The target was a PknH-like extracellular domain-containing protein from Streptomyces, possibly a single domain of it. The site was mostly a surface of beta strands, mixing aromatic, aliphatic and polar side chains, bordered by loops and a short stretch of helix.

The target sequence was: MRWRPISDPVTQPLDQDFGLNECVSVPGALVWQQQGFISARQTPAVQDTLSFPDEASARAAYRGVVDAMKGCAVKSRALQKQYGLLQDAEVRRTADISDTANGSAWMRSWNGVQGFSAPGDQTNHVYAVRHGRVLALLHFDEWAAKAAPSYDLRGDAAVLRTLGAQLAG

The binder, a nanobody, started as: QVQLVESGGGLVQPGRSLRLSCAASGYSFSNAFMAWYRQAPGKQRELVASIMYNGSKYYADSVKGRFTISRDNGKNTVYLQMNSLKPEDTAVYYCNVANNFYWGQGTQVTVSS

Co-folded model of the target and the binder:
Amino acid sequence: MRWRPISDPVTQPLDQDFGLNECVSVPGALVWQQQGFISARQTPAVQDTLSFPDEASARAAYRGVVDAMKGCAVKSRALQKQYGLLQDAEVRRTADISDTANGSAWMRSWNGVQGFSAPGDQTNHVYAVRHGRVLALLHFDEWAAKAAPSYDLRGDAAVLRTLGAQLAG
Amino acid sequence: QVQLVESGGGLVQPGRSLRLSCAASGYSFSNAFMAWYRQAPGKQRELVASIMYNGSKYYADSVKGRFTISRDNGKNTVYLQMNSLKPEDTAVYYCNVANNFYWGQGTQVTVSS
């Protein structure tokens, strides 16, 4: 990944569900670590790392994220309808791994309208990786710049493997 | 239903100050990554400052030392204190919470003689 840290990792106890987006809420984590990043294109990314009481809890949480993302396009389009916008939100699973860690990646997309989101074509990228008792969620937004190519989804499996290696130690 | 309402923009002379506010409702603010962006006419939207739930802050180089981001979790509000304003700061300023899906309508800041 081409992001640079903009903060040290900061760790806190977690005594409530962790809300990732309008589609995904993660119950049962005990500890939450967050770190922020910035790309050369000034697009921020956030890594949220959740620690669970045991591996079974982390596996259940990972499966919950995957299941919630299956319904995410429908939820996002319902929000667009609620706000009177064109219902064009899409969600595509772009990669997965299951060797030594569980991992999945998604791209969410829509055409943004001023006053609701950044205008023009928008993408939101989500990575979820579980190893042991830990679930990492990396997420960021992108939009096309006229002079720059769009985000390259072909690297998504490598991002998952990098996150998995980080969690494995 | 999530709403973000920006306020505090205006027309000011160079060297003056403004304080922007963003009030959030319908969203759990306590675990949100919050950011201020700005967009000048004909330019890409750019990150100005961000604040993590833990209070960690980031500033674009162009505003370091002049702008301060802060949050009041009791009021679900994030602030941007903008001191020593320059004409180059003229833009619509947008508040954003995590995942880009929730943005406000923006507040206009114009710095002109």

Nothing here was made or tested in a laboratory, so all structures and binding effects were predictions. Residues were numbered sequentially along each chain, not by an antibody scheme. Every substitution was in the binder, and each mutant was compared with the parent sequence, the best design up to that point.

We first modeled histidine in place of Tyr53, leucine in place of Tyr58 and arginine in place of Tyr102, which appeared to impair binding. No reliable pose emerged. The original tyrosines had all touched the target: Tyr53 at Gln12, Trp32 and Gln34, Tyr58 at Ile6 and Ile38, and Tyr102 at Leu79. Losing these rings together may have removed too much packing.

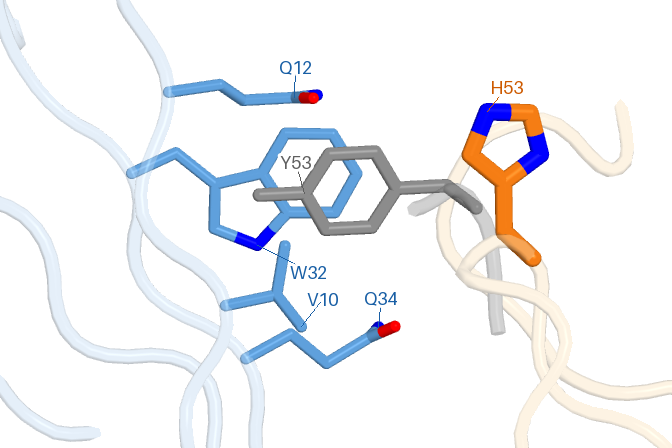
Histidine in place of Tyr53 beside the target's Gln12, Trp32 and Gln34, with the old side chain gray, the new one orange and target residues blue. These views use one predicted model apiece and draw its polar contacts as dashes; only those that persist from model to model count as bonds in the text.

With histidine in place of Tyr53, lysine in place of Tyr58 and leucine in place of Asn100, predicted engagement faded sharply. Again the binder could not be placed with confidence. Asn100 had only grazed the target, so suspicion fell on the tyrosines, particularly as lysine seemed a poor partner for the isoleucines beside position 58.

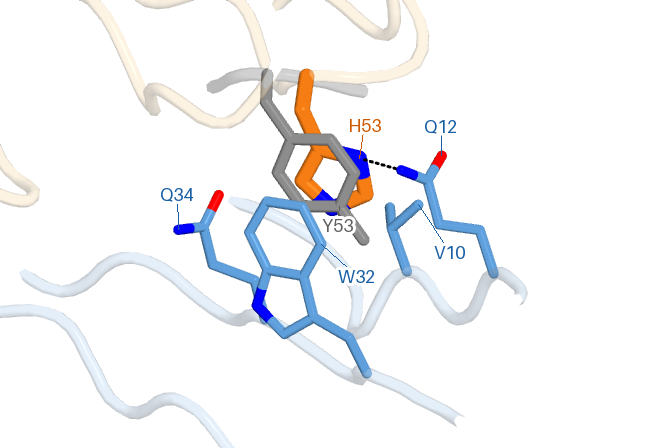
Histidine in place of Tyr53, with the target's Val10, Gln12, Trp32 and Gln34.

When alanine in place of Tyr53 and methionine in place of Asn99 were introduced, predicted binding held steady. Ala53 lost the hydrogen bond to the target's Gln12 but still touched Trp32, and its backbone bonded to Gln34. Met99 traded a hydrogen bond to the target's Leu20 backbone for packing against Leu20 and His139. Tyr53 thus looked replaceable.

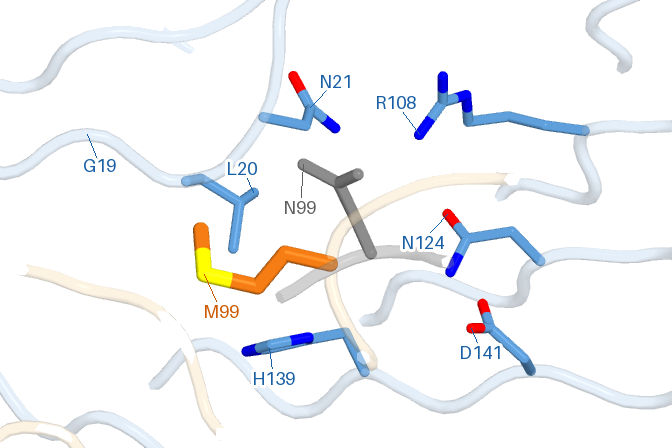
Methionine in place of Asn99, near the target's Leu20 and His139.

Consider next glutamate in place of Tyr53, tyrosine in place of Asn100 and proline in place of Tyr102, which left computed binding about where it was. Glu53 kept only the target's Trp32, and Pro102 let go of Leu79. Tyr100 spread over the target's Leu20, Asn21 and Glu22, perhaps offsetting those losses.

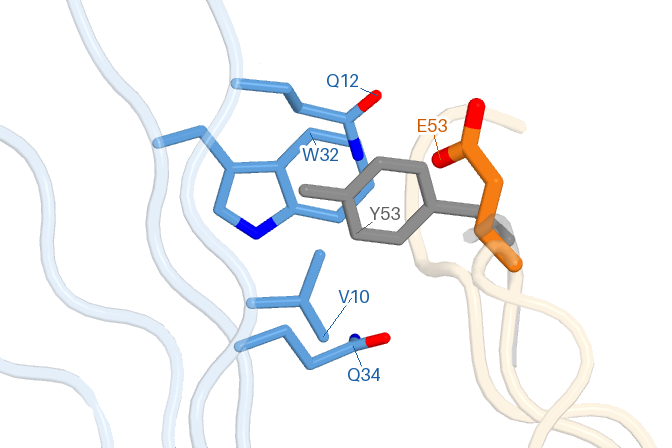
Glutamate in place of Tyr53, with the target's Gln12, Trp32 and Gln34.

With threonine in place of Asn54 and arginine in place of Asn99, the binder's predicted hold was essentially unchanged. So were the main contacts: Thr54 still lay against the target's Val10, and Arg99 kept the hydrogen bond to the Leu20 backbone, adding some packing there.

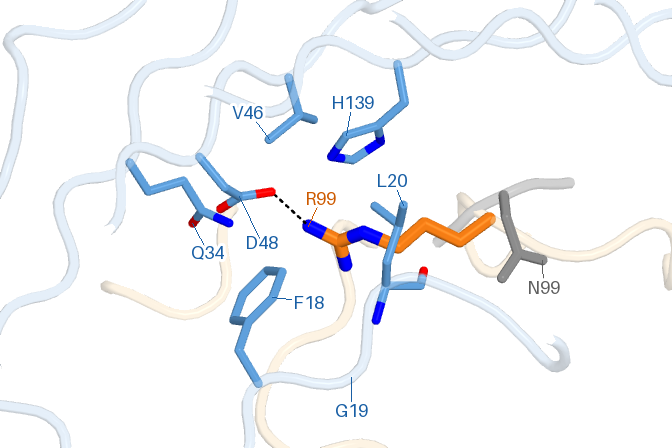
Arginine in place of Asn99, near the target's Gly19 and Leu20.

We then modeled alanine in place of Tyr53, methionine in place of Asn99 and serine in place of Phe101, with little apparent effect on binding. Ala53 and Met99 behaved as before. Phe101 had touched the target's Glu22, Leu79, Gln80, Trp110 and Phe116, whereas serine kept only Trp110, and the pose shifted. Since the mutant without the serine had fared similarly, that well-connected ring seemed dispensable.

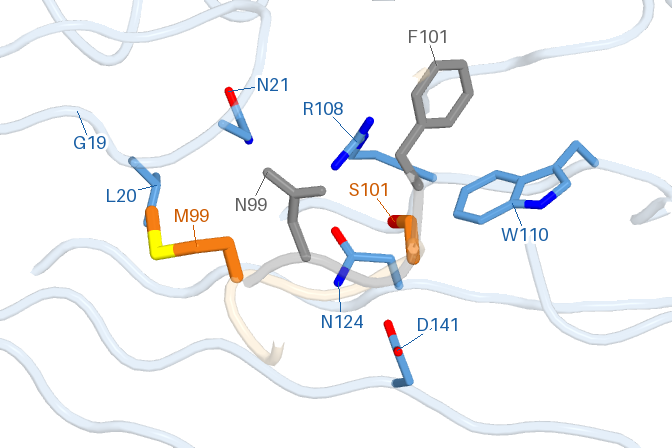
Methionine in place of Asn99 and serine in place of Phe101, with the target's Leu20 and Trp110.

With proline in place of Tyr53 and phenylalanine in place of Asn54, engagement likely remained steady. Pro53 lost the target's Gln12, but Phe54 reached beyond Val10 to cover Gln12, Trp32 and Gln34. The new ring may simply have taken over from its neighbor.

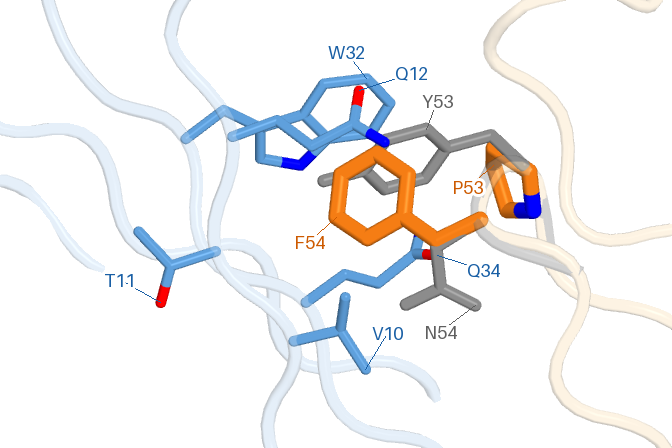
Proline in place of Tyr53 and phenylalanine in place of Asn54, with the target's Val10, Gln12, Trp32 and Gln34.

When lysine in place of Ser50, glutamate in place of Tyr53 and phenylalanine in place of Tyr102 entered the parent sequence, predicted binding declined steeply. There was no dependable pose to read. Glu53 had been tolerated before and Phe102 was conservative, so one possibility was that a long, charged lysine did not fit where serine had just brushed the target's Ile6.

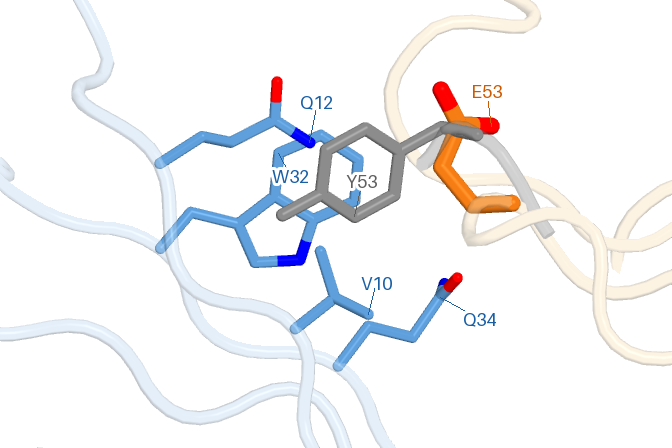
Glutamate in place of Tyr53, with the target's Val10, Gln12, Trp32 and Gln34.

Now take arginine in place of Asn31 and leucine in place of Met52, which improved computed binding. Arg31 rested on the target's Trp32, as asparagine had. Leu52 only skimmed Gln34 and Gln35, where methionine had packed, while the binder's Phe101 gained the target's Ser76. These contacts did not readily explain the gain. Both substitutions were carried into a new parent sequence.

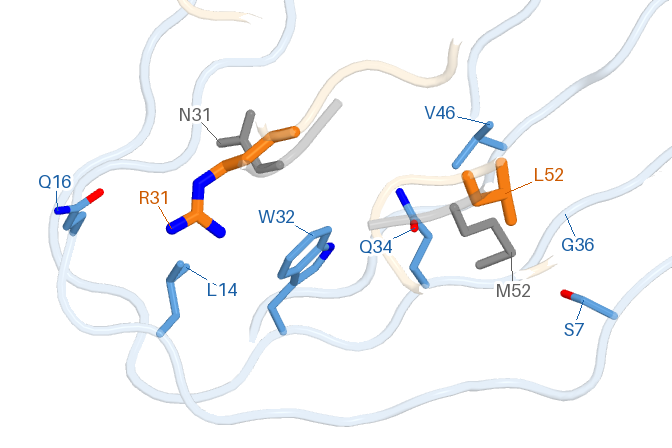
Arginine in place of Asn31 and leucine in place of Met52, with the target's Trp32, Gln34 and Gly36.

With isoleucine in place of Tyr53, arginine in place of Ala98 and tryptophan in place of Phe101, the predicted hold was weaker. Yet Ile53 added contact with the target's Gln34, Arg98 formed a salt bridge with Asp48, and Trp101 hydrogen-bonded to Glu22. Extra contacts were no guarantee; crowding or the cost of burying a charge may have outweighed them.

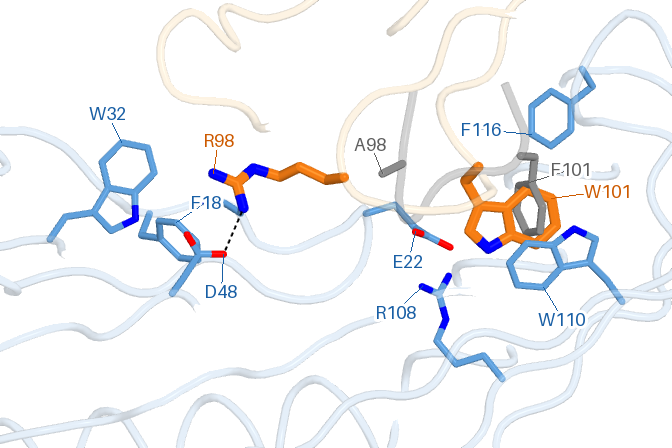
Arginine in place of Ala98 and tryptophan in place of Phe101, with the target's Glu22, Asp48 and Trp110.

Next we modeled aspartate in place of both Leu52 and Tyr58, which appeared to impair binding. Asp52 hydrogen-bonded to the target's Ser7. Asp58 gave up tyrosine's hydrogen bond to Gln42 for a salt bridge with Arg4, but stayed against Ile6 and Ile38. Carboxylates shed water reluctantly, and probably suited this partly hydrophobic surface poorly.

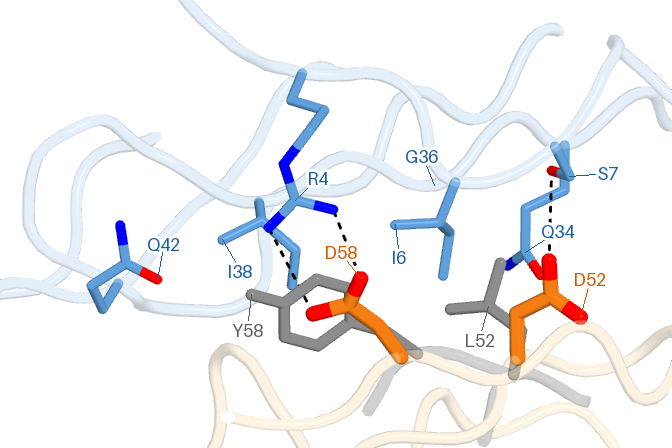
Aspartate in place of Leu52 and Tyr58, with the target's Arg4, Ile6, Ser7 and Ile38.

With isoleucine in place of Leu52 and tryptophan in place of Asn99, engagement likely faded. Ile52 merely grazed the target's Gly36. In this parent sequence Asn99 hydrogen-bonded to the target's Asn124 and His139; tryptophan lost those bonds, although it bonded to the Leu20 backbone and packed against Leu20, Val46 and His139. Its rigid ring may have been an awkward fit.

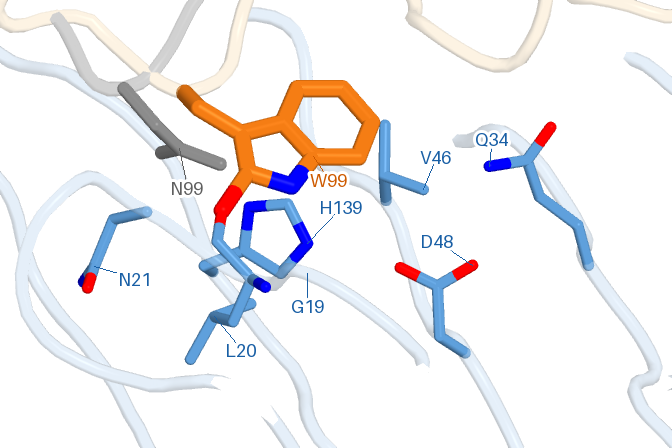
Tryptophan in place of Asn99, with the target's Leu20, Val46 and His139.

When glutamate in place of Asn99 and tyrosine in place of Phe101 were introduced, predicted binding declined. Glu99 touched the target's Asn21 and His139 without asparagine's hydrogen bonds, possibly leaving its charge unsatisfied. Tyr101 swapped Gln80 for Glu22 and Arg108, and the binder's Tyr102 slipped off the target's Tyr83.

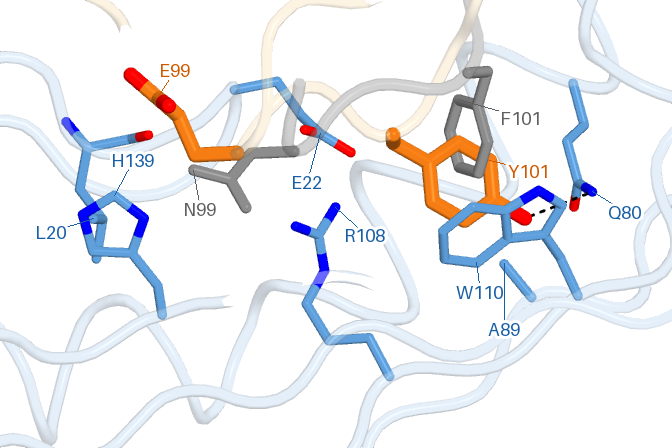
Glutamate in place of Asn99 and tyrosine in place of Phe101, with the target's Glu22, Arg108 and His139.

Consider aspartate in place of Leu52 and lysine in place of Tyr53, which worsened computed binding greatly. Lys53 hydrogen-bonded to the target's Gln12 and still touched Trp32, but Asp52 found no firm partner and lay near the target's like-charged Asp8. The pose shifted, pulling the binder's Phe33 off the target's Pro44. Charge at position 52 again looked unwelcome, though it was never tested alone.

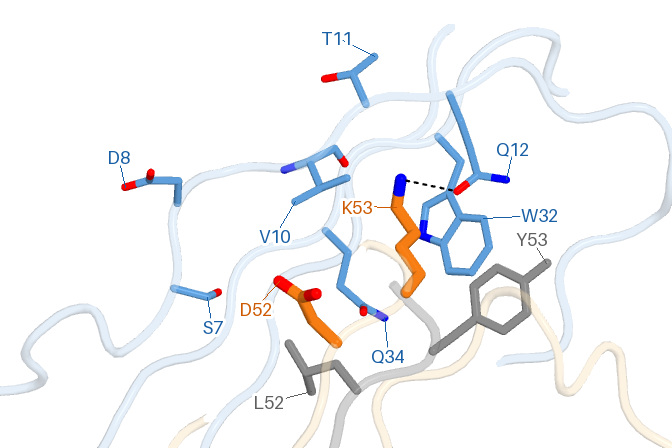
Aspartate in place of Leu52 and lysine in place of Tyr53, with the target's Asp8, Gln12 and Trp32.

With valine in place of Tyr53, serine in place of Phe101 and arginine in place of Tyr102, the modeled hold was weaker. Val53 kept only the target's Trp32, Ser101 left Trp110 to bond with Asn124, and Arg102 moved from Tyr83 to Phe116. The binder shifted, parting Phe33 from the target's Pro44 and Tyr58 from Ile38, which plausibly cost useful hydrophobic packing.

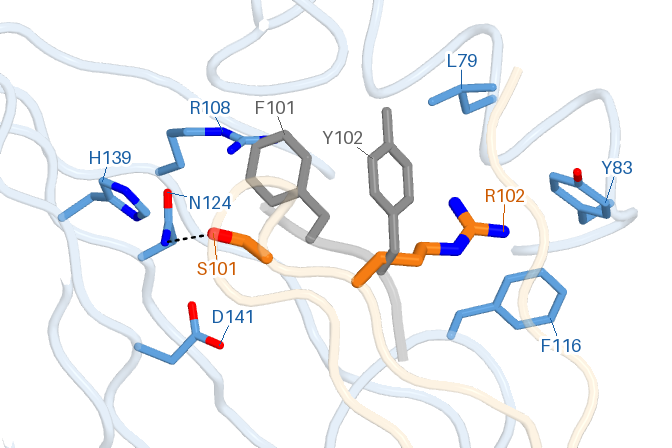
Serine in place of Phe101 and arginine in place of Tyr102, with the old binder laid onto the new pose beside the target's Tyr83, Phe116 and Asn124.

We also modeled asparagine in place of Arg31, methionine in place of Asn99 and valine in place of Phe101, which appeared to enhance binding. The restored Asn31 touched the target's Phe18 as well as Trp32. Met99 exchanged hydrogen bonds for broad packing against Pro44, Ala45, Val46, His139, Phe140 and Asp141, while Val101 made only glancing contact. Methionine had settled elsewhere in earlier mutants, without benefit, so this flexible, nonpolar side chain probably depended on its surroundings. This mutant became the parent sequence.

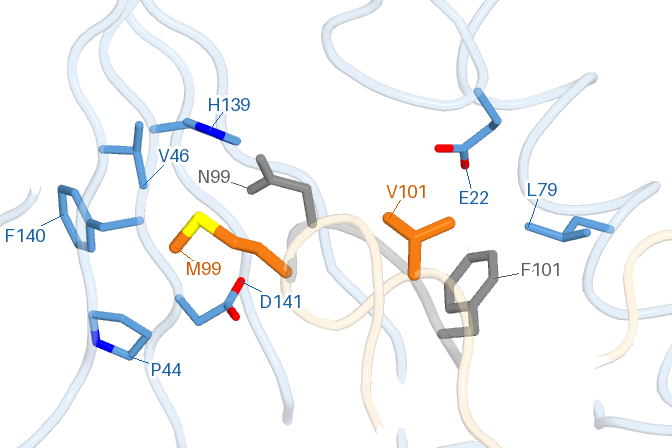
Methionine in place of Asn99 and valine in place of Phe101, with the target's Pro44, Val46, Leu79 and His139.

With arginine in place of Asn31, threonine in place of Asn100 and aspartate in place of Val101, predicted engagement fell sharply. Arg31 lost the target's Phe18, and Thr100 abandoned Trp110 and Asp141. Asp101 hydrogen-bonded to Trp110, but brought a charge where valine had been near the target's Glu22, perhaps unfavorably. The binder's Leu52 and Asn54 also released the target's Gln34.

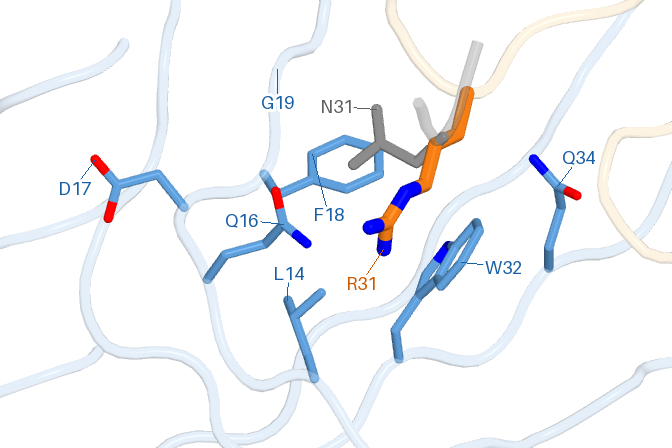
Arginine in place of Asn31, with the target's Phe18 and Trp32.

The best design overall therefore carried leucine in place of Met52, methionine in place of Asn99 and valine in place of Phe101. It was predicted to bind far better than the starting nanobody, with moderate confidence in its interface.

Its sequence was: QVQLVESGGGLVQPGRSLRLSCAASGYSFSNAFMAWYRQAPGKQRELVASILYNGSKYYADSVKGRFTISRDNGKNTVYLQMNSLKPEDTAVYYCNVAMNVYWGQGTQVTVSS

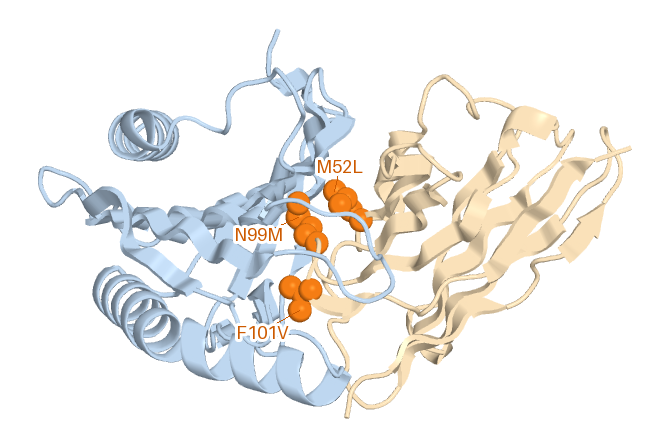
The final complex, with the target pale blue, the binder pale orange and side chains that differ from the start as orange spheres.

What did this target want from a binder? The predictions favored nonpolar cover for its strands: Phe33 and Met99 over the target's Pro44 and Val46, and Tyr58 over Ile6 and Ile38. They favored leucine at binder position 52, a modest nonpolar side chain at 101, and asparagines at 31 and 100, against the target's Trp32 and Trp110 respectively. Position 53 tolerated several side chains that stayed in touch with Trp32. The framework contributed too, with Tyr37 on the target's Trp143 and Trp103 on Phe116, though neither was varied.

The predictions disfavored mutants that replaced Tyr58, put charge at 50, 52 or 98, placed an acid at 99 or 101, or enlarged the ring at 101. Because substitutions always came in groups, these remained inferences, but new salt bridges never came with a predicted gain, and the best design paired well-fitted nonpolar packing with neutral hydrogen bonds.